# Tuning a minibinder against a bacterial NTP-binding protein

The target is an NTP-binding protein from Pseudomonadota, or possibly one domain of it.

Target sequence: MSPADAQVLALQGPLTIASVGEWRERGRELARKGDLTIDLSAVTEADSAALAVLIDWLRTARGAGHTLTQRGMPGGLCSLAALYGVDELIPAQA

The starting design is an 87-residue helical minibinder: SVFDEIREYLKEAYEEREEDEDVEDYGDKLAERIKEILKSNLGDKASENFIDLVLAFIYALGERLHKGEEKLIDRYVNMFEELYENQ

The predicted pose of the binder on its target:
């Protein structure tokens, strides 16, 4: 059951340029190892740095032959993704 | 400014794009040149984290520019400058 076997990385707190660094390498490692779902539902603040790490992780996953999806993306971050034309790049989990 | 230089390069790269050019190769070219511009002009003032975040966006921008979305250039460069100021 491939969707049930995907790992989940649950982010929390702010995802800004000052804070994304604590998550960046962990997400890269998980994306290389297998299919990954990023859970953003506990994120309290996000800016374009959050989009950058999601894009980086997506590229990492694709390079390793894996998928990356997200869930719980805050509405403000969804608006930013649309502004920069990357909303199609970061697929939402149904 | 360094961001004006990036803006001008991206506009040039957009004008020089070719329809049959591989999108990944196009992105690699942009990323390599932007990295050079950032390091050459900012040196230690640009953290590795900032550079990595910009380059992630450059790959996404390259895909959009390859599809003809020139309008995104100014939008992305303004965002890069904001990221730099907040690092």
């Amino acid at each position: 059951m491939s969707p049930a076997d995907a790992q989940v990385l649950a982010l929390q707190g702010p995802l800004t340029i000052a804070s994304v660094g604590e998550w960046r390498e962990r997400g890269r490692e998980l994306a290389r190892k297998g299919d990954l779902t990023i859970d953003l539902s506990a994120v309290t603040e996000a800016d374009s740095a959050a989009l950058a790490v999601l894009i980086d992780w997506l590229r990492t996953a694709r390079g390793a032959g894996h998928t990356l999806t997200q869930r719980g993306m805050p509405g403000g971050l969804c608006s930013l993704a649309a502004l920069y034309g990357v909303d199609e790049l970061i697929p939402a989990q149904a | 400014s360094v961001f004006d230089e990036i803006r001008e390069y991206l506009k040039e790269a957009y004008e020089e794009r070719e329809e049959d050019e591989d999108v990944e190769d196009y992105g690699d070219k942009l990323a390599e040149r932007i990295k050079e511009i950032l390091k050459s002009n900012l040196g230690d003032k640009a953290s590795e984290n900032f550079i990595d975040l910009v380059l992630a966006f450059i790959y996404a921008l390259g895909e959009r520019l390859h599809k003809g979305e020139e309008k995104l250039i100014d939008r992305y460069v303004n965002m890069f400058e904001e990221l730099y100021e907040n690092q």

The site is largely helical. Target residues I17, V20, A49, A52 and I55 offer a nonpolar surface, bordered by the charged R24, D56 and R59, with L83, Y84 and E88 further along. The binder meets it mainly through helices 3 and 4.

Structures and outcomes alike are computed, and none has been confirmed by experiment. Each candidate adds mutations to the current lead, the best design so far, and is compared with it.

## N49→I + Y76→I

This candidate is expected to be a weaker binder than the starting design. Binder N49 hydrogen-bonds to target R24 and the backbone of target I17, while binder Y76 bonds to the backbone of target Y84. Isoleucine side chains cannot make such bonds: the one at 49 merely rests against R24, and the one at 76 loses steady contact. Either loss could explain the result.

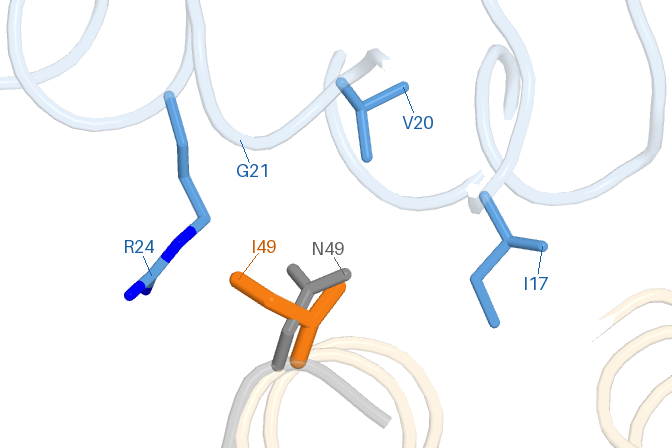
N49→I beside target I17, V20, G21 and R24, with the old side chain gray, the new one orange and target residues blue. Each close-up shows one of several predicted models, with close polar atoms joined by dashes; the text follows the consensus of the predictions, so the two can differ.

## N49→W + D52→W + Y59→Q + M79→W

Predicted binding is much weaker. The tryptophans make many contacts, including hydrogen bonds to target D56 and Y84, and the new glutamine still lies against target R59. However, binder N49's hydrogen bonds and binder D52's salt bridge to target R24 disappear. The pose shifts, and binder L53 leaves target I17 and V20, suggesting that the added bulk unseats the helix.

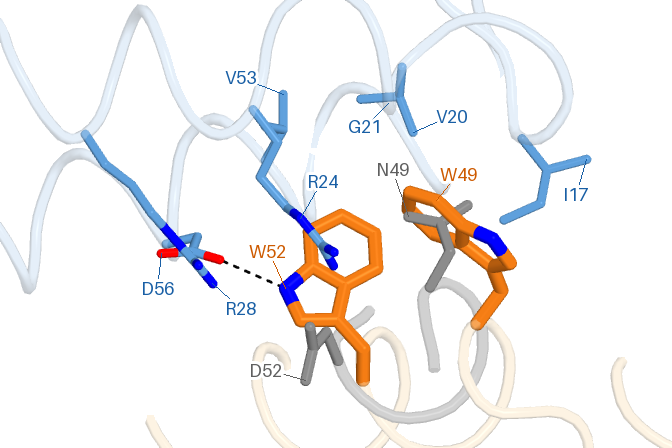
D52→W and N49→W near target I17, V20, R24, V53 and D56.

## E63→V + N86→K

The predicted effect is positive, and this candidate becomes the current lead. The contacts do not explain why: binder position 63 loses a faint contact with target L89, and position 86 only grazes target I17 before and after. Both mutations make the binder less negative, which might suit acidic neighbors such as target D47 and E88.

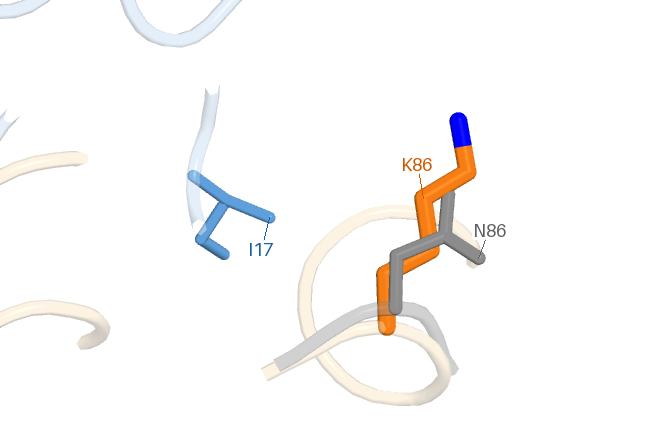
N86→K beside target I17.

## A56→D + F57→L

The calculation favors this pair, and both are carried forward. On helix 3, binder D56 forms a salt bridge with target R24, replacing the one from binder D52, despite lying near the like-charged target D56. The smaller binder L57 keeps contact with target L51 and A52 but gives up S48 and I55, and binder A60 now reaches I55. The helix may sit more comfortably, though neither mutation can be credited alone.

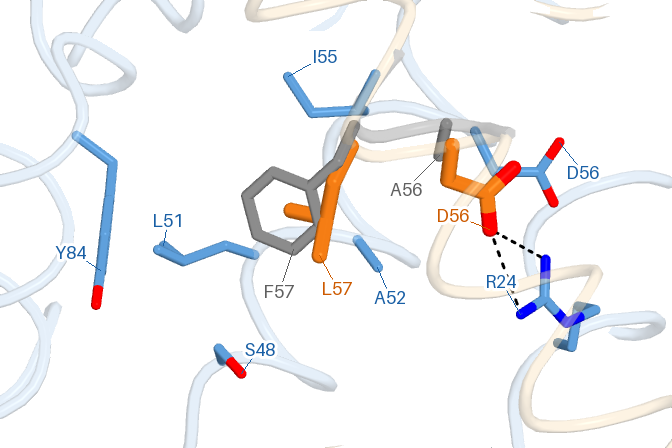
F57→L and A56→D near target R24, S48, L51, A52, I55 and D56.

## L53→W + L57→I

This candidate scores far below the current lead, and no reliable pose emerges. In the lead, binder L53 fits against target I17, A49 and A52, with binder L57 against L51 and A52. A large indole ring and a β-branched neighbor may fit poorly here, but without a dependable structure that remains a guess.

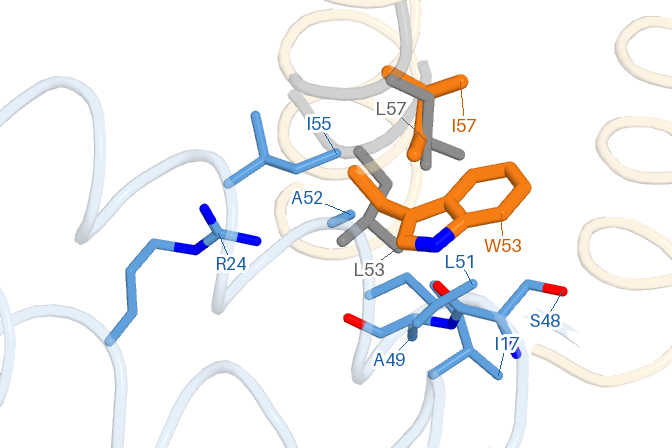
L53→W and L57→I near target I17, A49, L51 and A52.

## D56→A + K86→N

Restoring these two starting residues has a large negative predicted effect. Alanine at binder position 56 loses the salt bridge to target R24, although binder D52 resumes that role, and binder L57 slips off target L51. Position 86 brushes target I17 with either residue. The contacts do not reveal which reversal matters more.

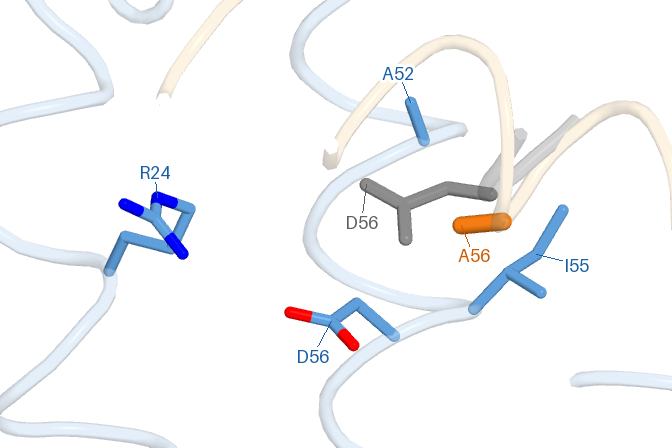
D56→A near target R24, A52, I55 and D56.

## L53→W + R64→Y

The calculation strongly disfavors this candidate. Binder W53 reaches target V20 but leaves A49, and binder N49 loses its bond to the target I17 backbone, plausibly because the ring crowds the helix. Tyrosine at 64 exchanges a salt bridge with target E88 for a backbone hydrogen bond to G85 and packing against G85 and L89, which may also be a poor trade.

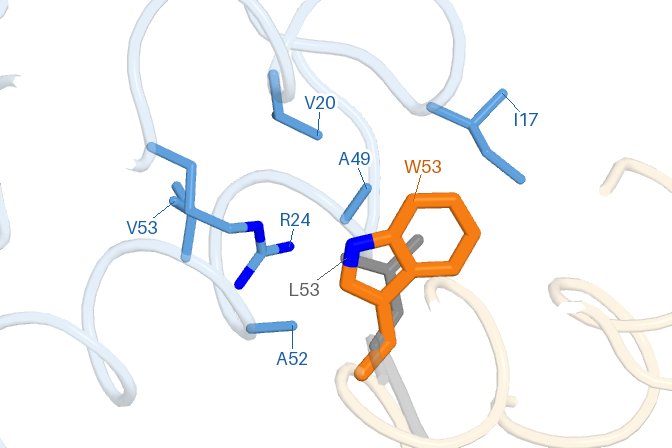
L53→W among target I17, V20, R24, A49 and A52.

## L53→F + R75→N

A much weaker binder is expected. Phenylalanine retains leucine's partners and adds target V20 and R24, yet binder N49 again loses its bond to target I17. On helix 4, the short N75 still touches target Y84 but loses arginine's hydrogen bond to the target L83 backbone. Extra packing apparently does not make up for two lost backbone bonds.

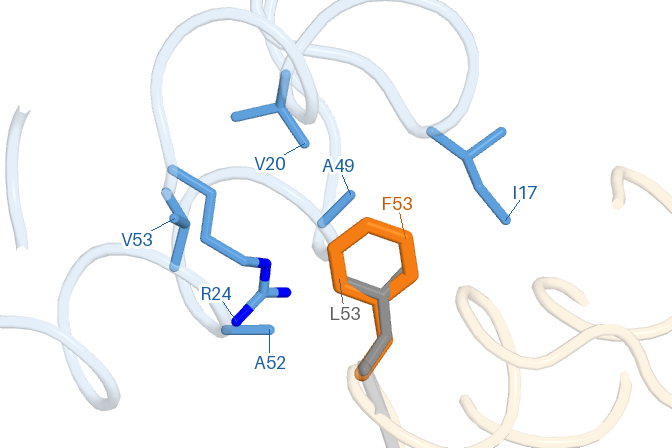
L53→F among target I17, V20, R24, A49 and A52.

## R64→T + Y76→V

Predicted binding falls sharply. Threonine at binder position 64 is short and uncharged, so the salt bridge to target E88 is lost. Valine at 76 still touches target Y84 but has no hydroxyl to bond with its backbone. Binder R75 also loses its bond to target L83, suggesting that these polar contacts support one another.

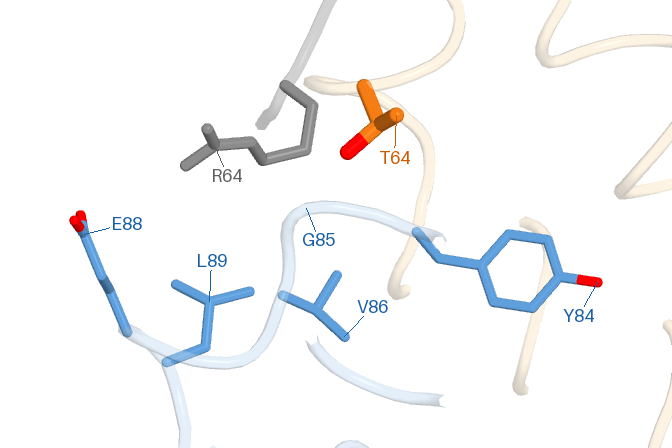
R64→T near target Y84, G85 and E88.

## A60→I + R75→F

This pair is heavily disfavored by the calculation and yields no trustworthy pose. Binder A60 lies against target I55 in the lead, where a larger side chain may lack room. Phenylalanine at 75 cannot donate arginine's hydrogen bond to the target L83 backbone. Both are plausible causes, but neither is tested alone.

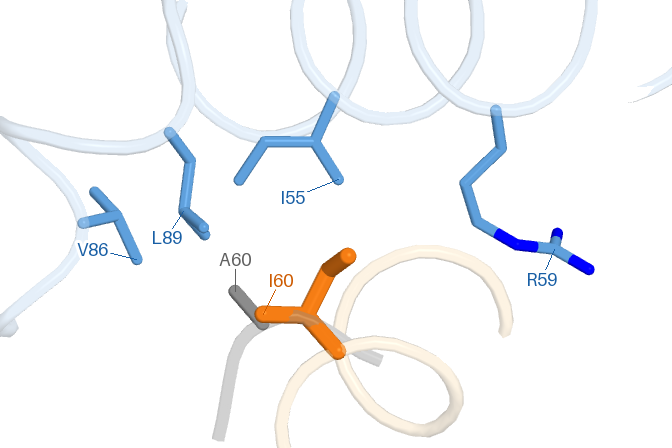
A60→I near target I55, R59, V86 and L89.

## L53→R + Q87→N

The predicted effect is strongly negative. Binder R53 keeps leucine's nonpolar partners but brings a positive charge close to target R24, and binder D56 loses its salt bridge to that residue. Repulsion is a likely contributor. Shortening the binder's terminal glutamine removes only a glancing contact with target I17.

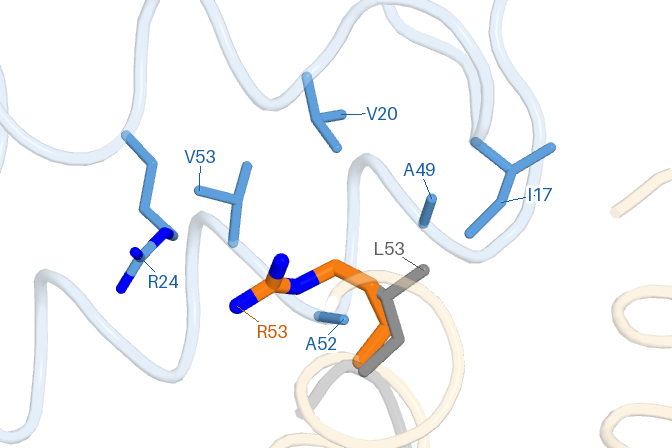
L53→R near target I17, R24, A49 and A52.

## Y59→E + V63→A

This candidate is expected to be a far weaker binder. Glutamate at 59 lies against target R59, as tyrosine does, without forming a salt bridge, and alanine at 63 loses the contact valine makes with target L89 in the lead. Binder L57 and A60 also leave target L51 and I55, so helix 3 appears to loosen.

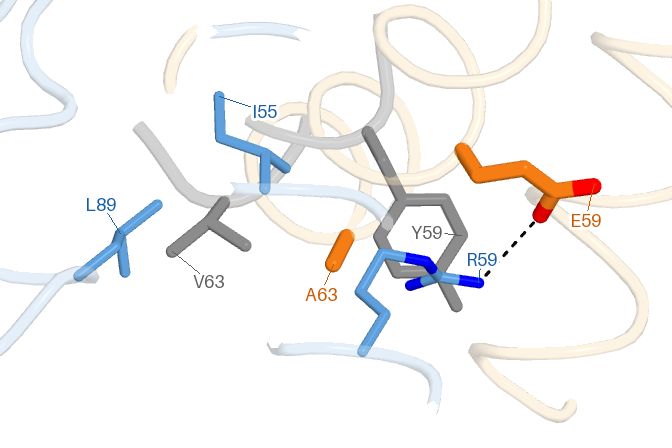
Y59→E and V63→A near target I55, R59 and L89.

## N49→Y + Y59→E

The candidate scores well below the current lead. This time binder E59 does form a salt bridge with target R59. Binder Y49 spreads over target I17, V20, G21 and R24, bonding to the backbone of G21 instead of I17, while binder A60 leaves target I55. The new interactions seem not to replace what asparagine and tyrosine provide.

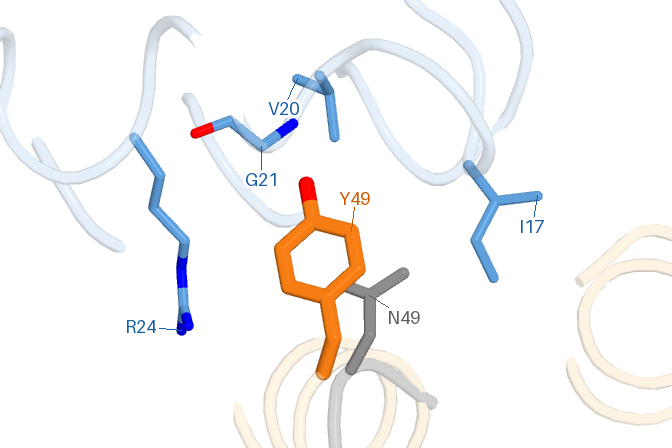
N49→Y beside target I17, V20, G21 and R24.

## E24→R + N49→L + L72→I + M79→W

Predicted binding is again much weaker. Leucine at 49 forfeits the backbone bond to target I17 and makes only faint contacts. Binder W79 gains a hydrogen bond to target S48 and packing against L51, but binder L57 loses L51, perhaps crowded out. Binder positions 24 and 72 have little contact before or after.

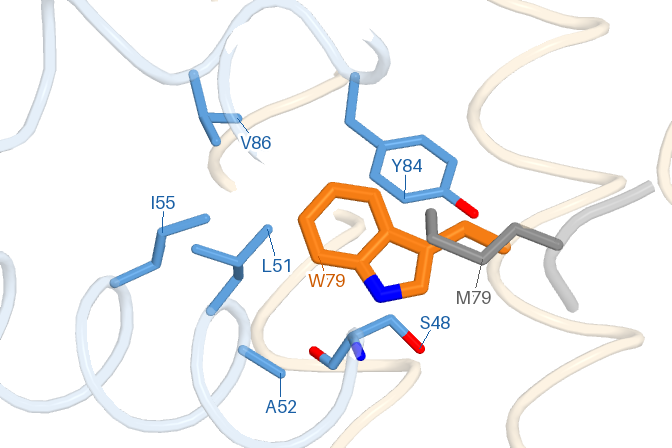
M79→W near target S48, L51 and Y84.

## S1→G + A31→I + L53→V + E69→K

Predicted binding is stronger, and all four mutations enter the current lead. Binder V53 covers the same target residues as leucine, I17, A49 and A52, with less bulk. Replacing binder E69 removes a negative charge near target E88. Binder I31 only skims target R59, and G1 has no steady contact. Easier fit and reduced repulsion are both reasonable explanations, and this candidate cannot separate them.

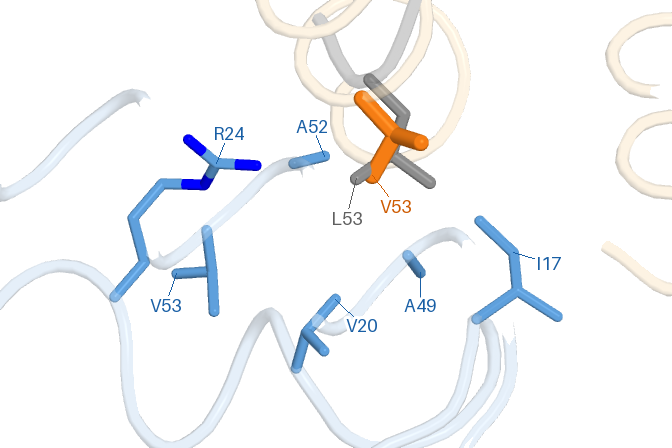
L53→V among target I17, A49 and A52.

## D52→N + D56→S

Predicted binding is essentially unchanged, so the current lead stays. Serine at 56 gives up the salt bridge to target R24 but also removes the like-charge pairing with target D56. Binder N52 hydrogen-bonds to target R28, and binder N49 regains its bond to R24. These changes may cancel, which suggests that the salt bridge is replaceable.

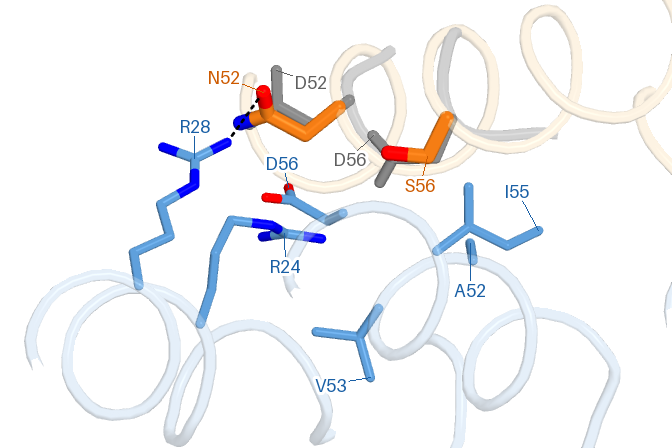
D56→S and D52→N near target R24, R28, A52 and D56.

## D56→E + L72→M + Y76→I + K86→N

The calculation puts this candidate far below the current lead. The longer glutamate pairs with target R59 instead of R24 and remains near target D56. Binder M72 and I76 both touch target Y84, but tyrosine's backbone bond is gone, as are the links from binder R64 to target E88 and binder R75 to target L83. Those losses may dominate, although binder N86, which only grazes target I17 and A18, could also contribute.

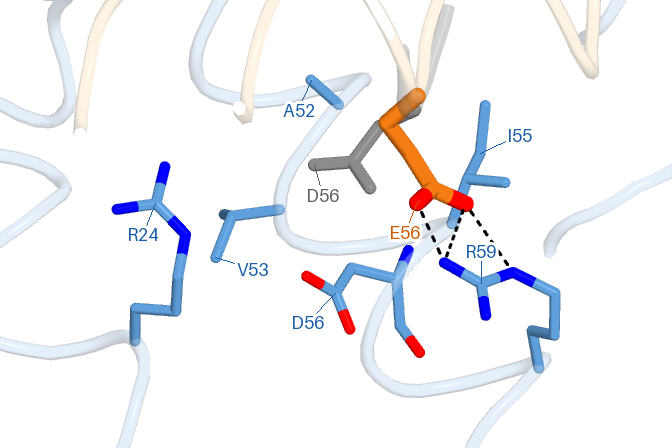
D56→E near target R24, A52, I55, D56 and R59.

## The resulting design

The best design overall carries S1→G + A31→I + L53→V + A56→D + F57→L + E63→V + E69→K + N86→K. It has a confidently modelled interface and is predicted to bind far more strongly than the starting design.

Final sequence: GVFDEIREYLKEAYEEREEDEDVEDYGDKLIERIKEILKSNLGDKASENFIDVVLDLIYALGVRLHKGKEKLIDRYVNMFEELYEKQ

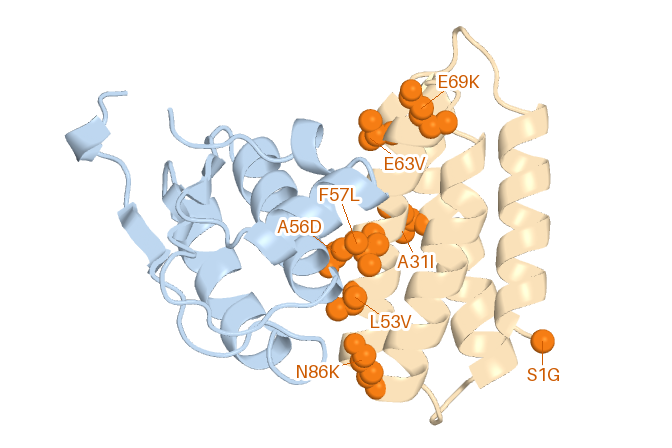
The final complex, with the target pale blue, the binder pale orange and side chains that differ from the start as orange spheres.

## What this target wants from a binder

Because the mutations come in groups, these preferences are inferences. The predictions favor a compact nonpolar center on helix 3: valine or leucine at binder position 53 against target I17, A49 and A52, leucine at 57 against L51 and A52, and a small residue at 60.

Around this center, they favor keeping specific polar contacts. Binder N49, R75 and Y76 bond to the target backbone at I17, L83 and Y84, respectively, and binder R64 pairs with target E88. Every candidate that replaces one of these four is predicted to bind more weakly. The favored design also keeps binder Y59 against target I55 and R59, binder L72 and M79 against target Y84, and binder K86 against target I17. At binder position 56, aspartate suits target R24, but serine does about as well when accompanied by N52.

The predictions argue against aromatic bulk at binder positions 49, 53 and 79, positive charge at 53, glutamate at 59, and possibly negative charge near target E88. Above all, they favor preserving the backbone hydrogen bonds over adding contacts with larger side chains.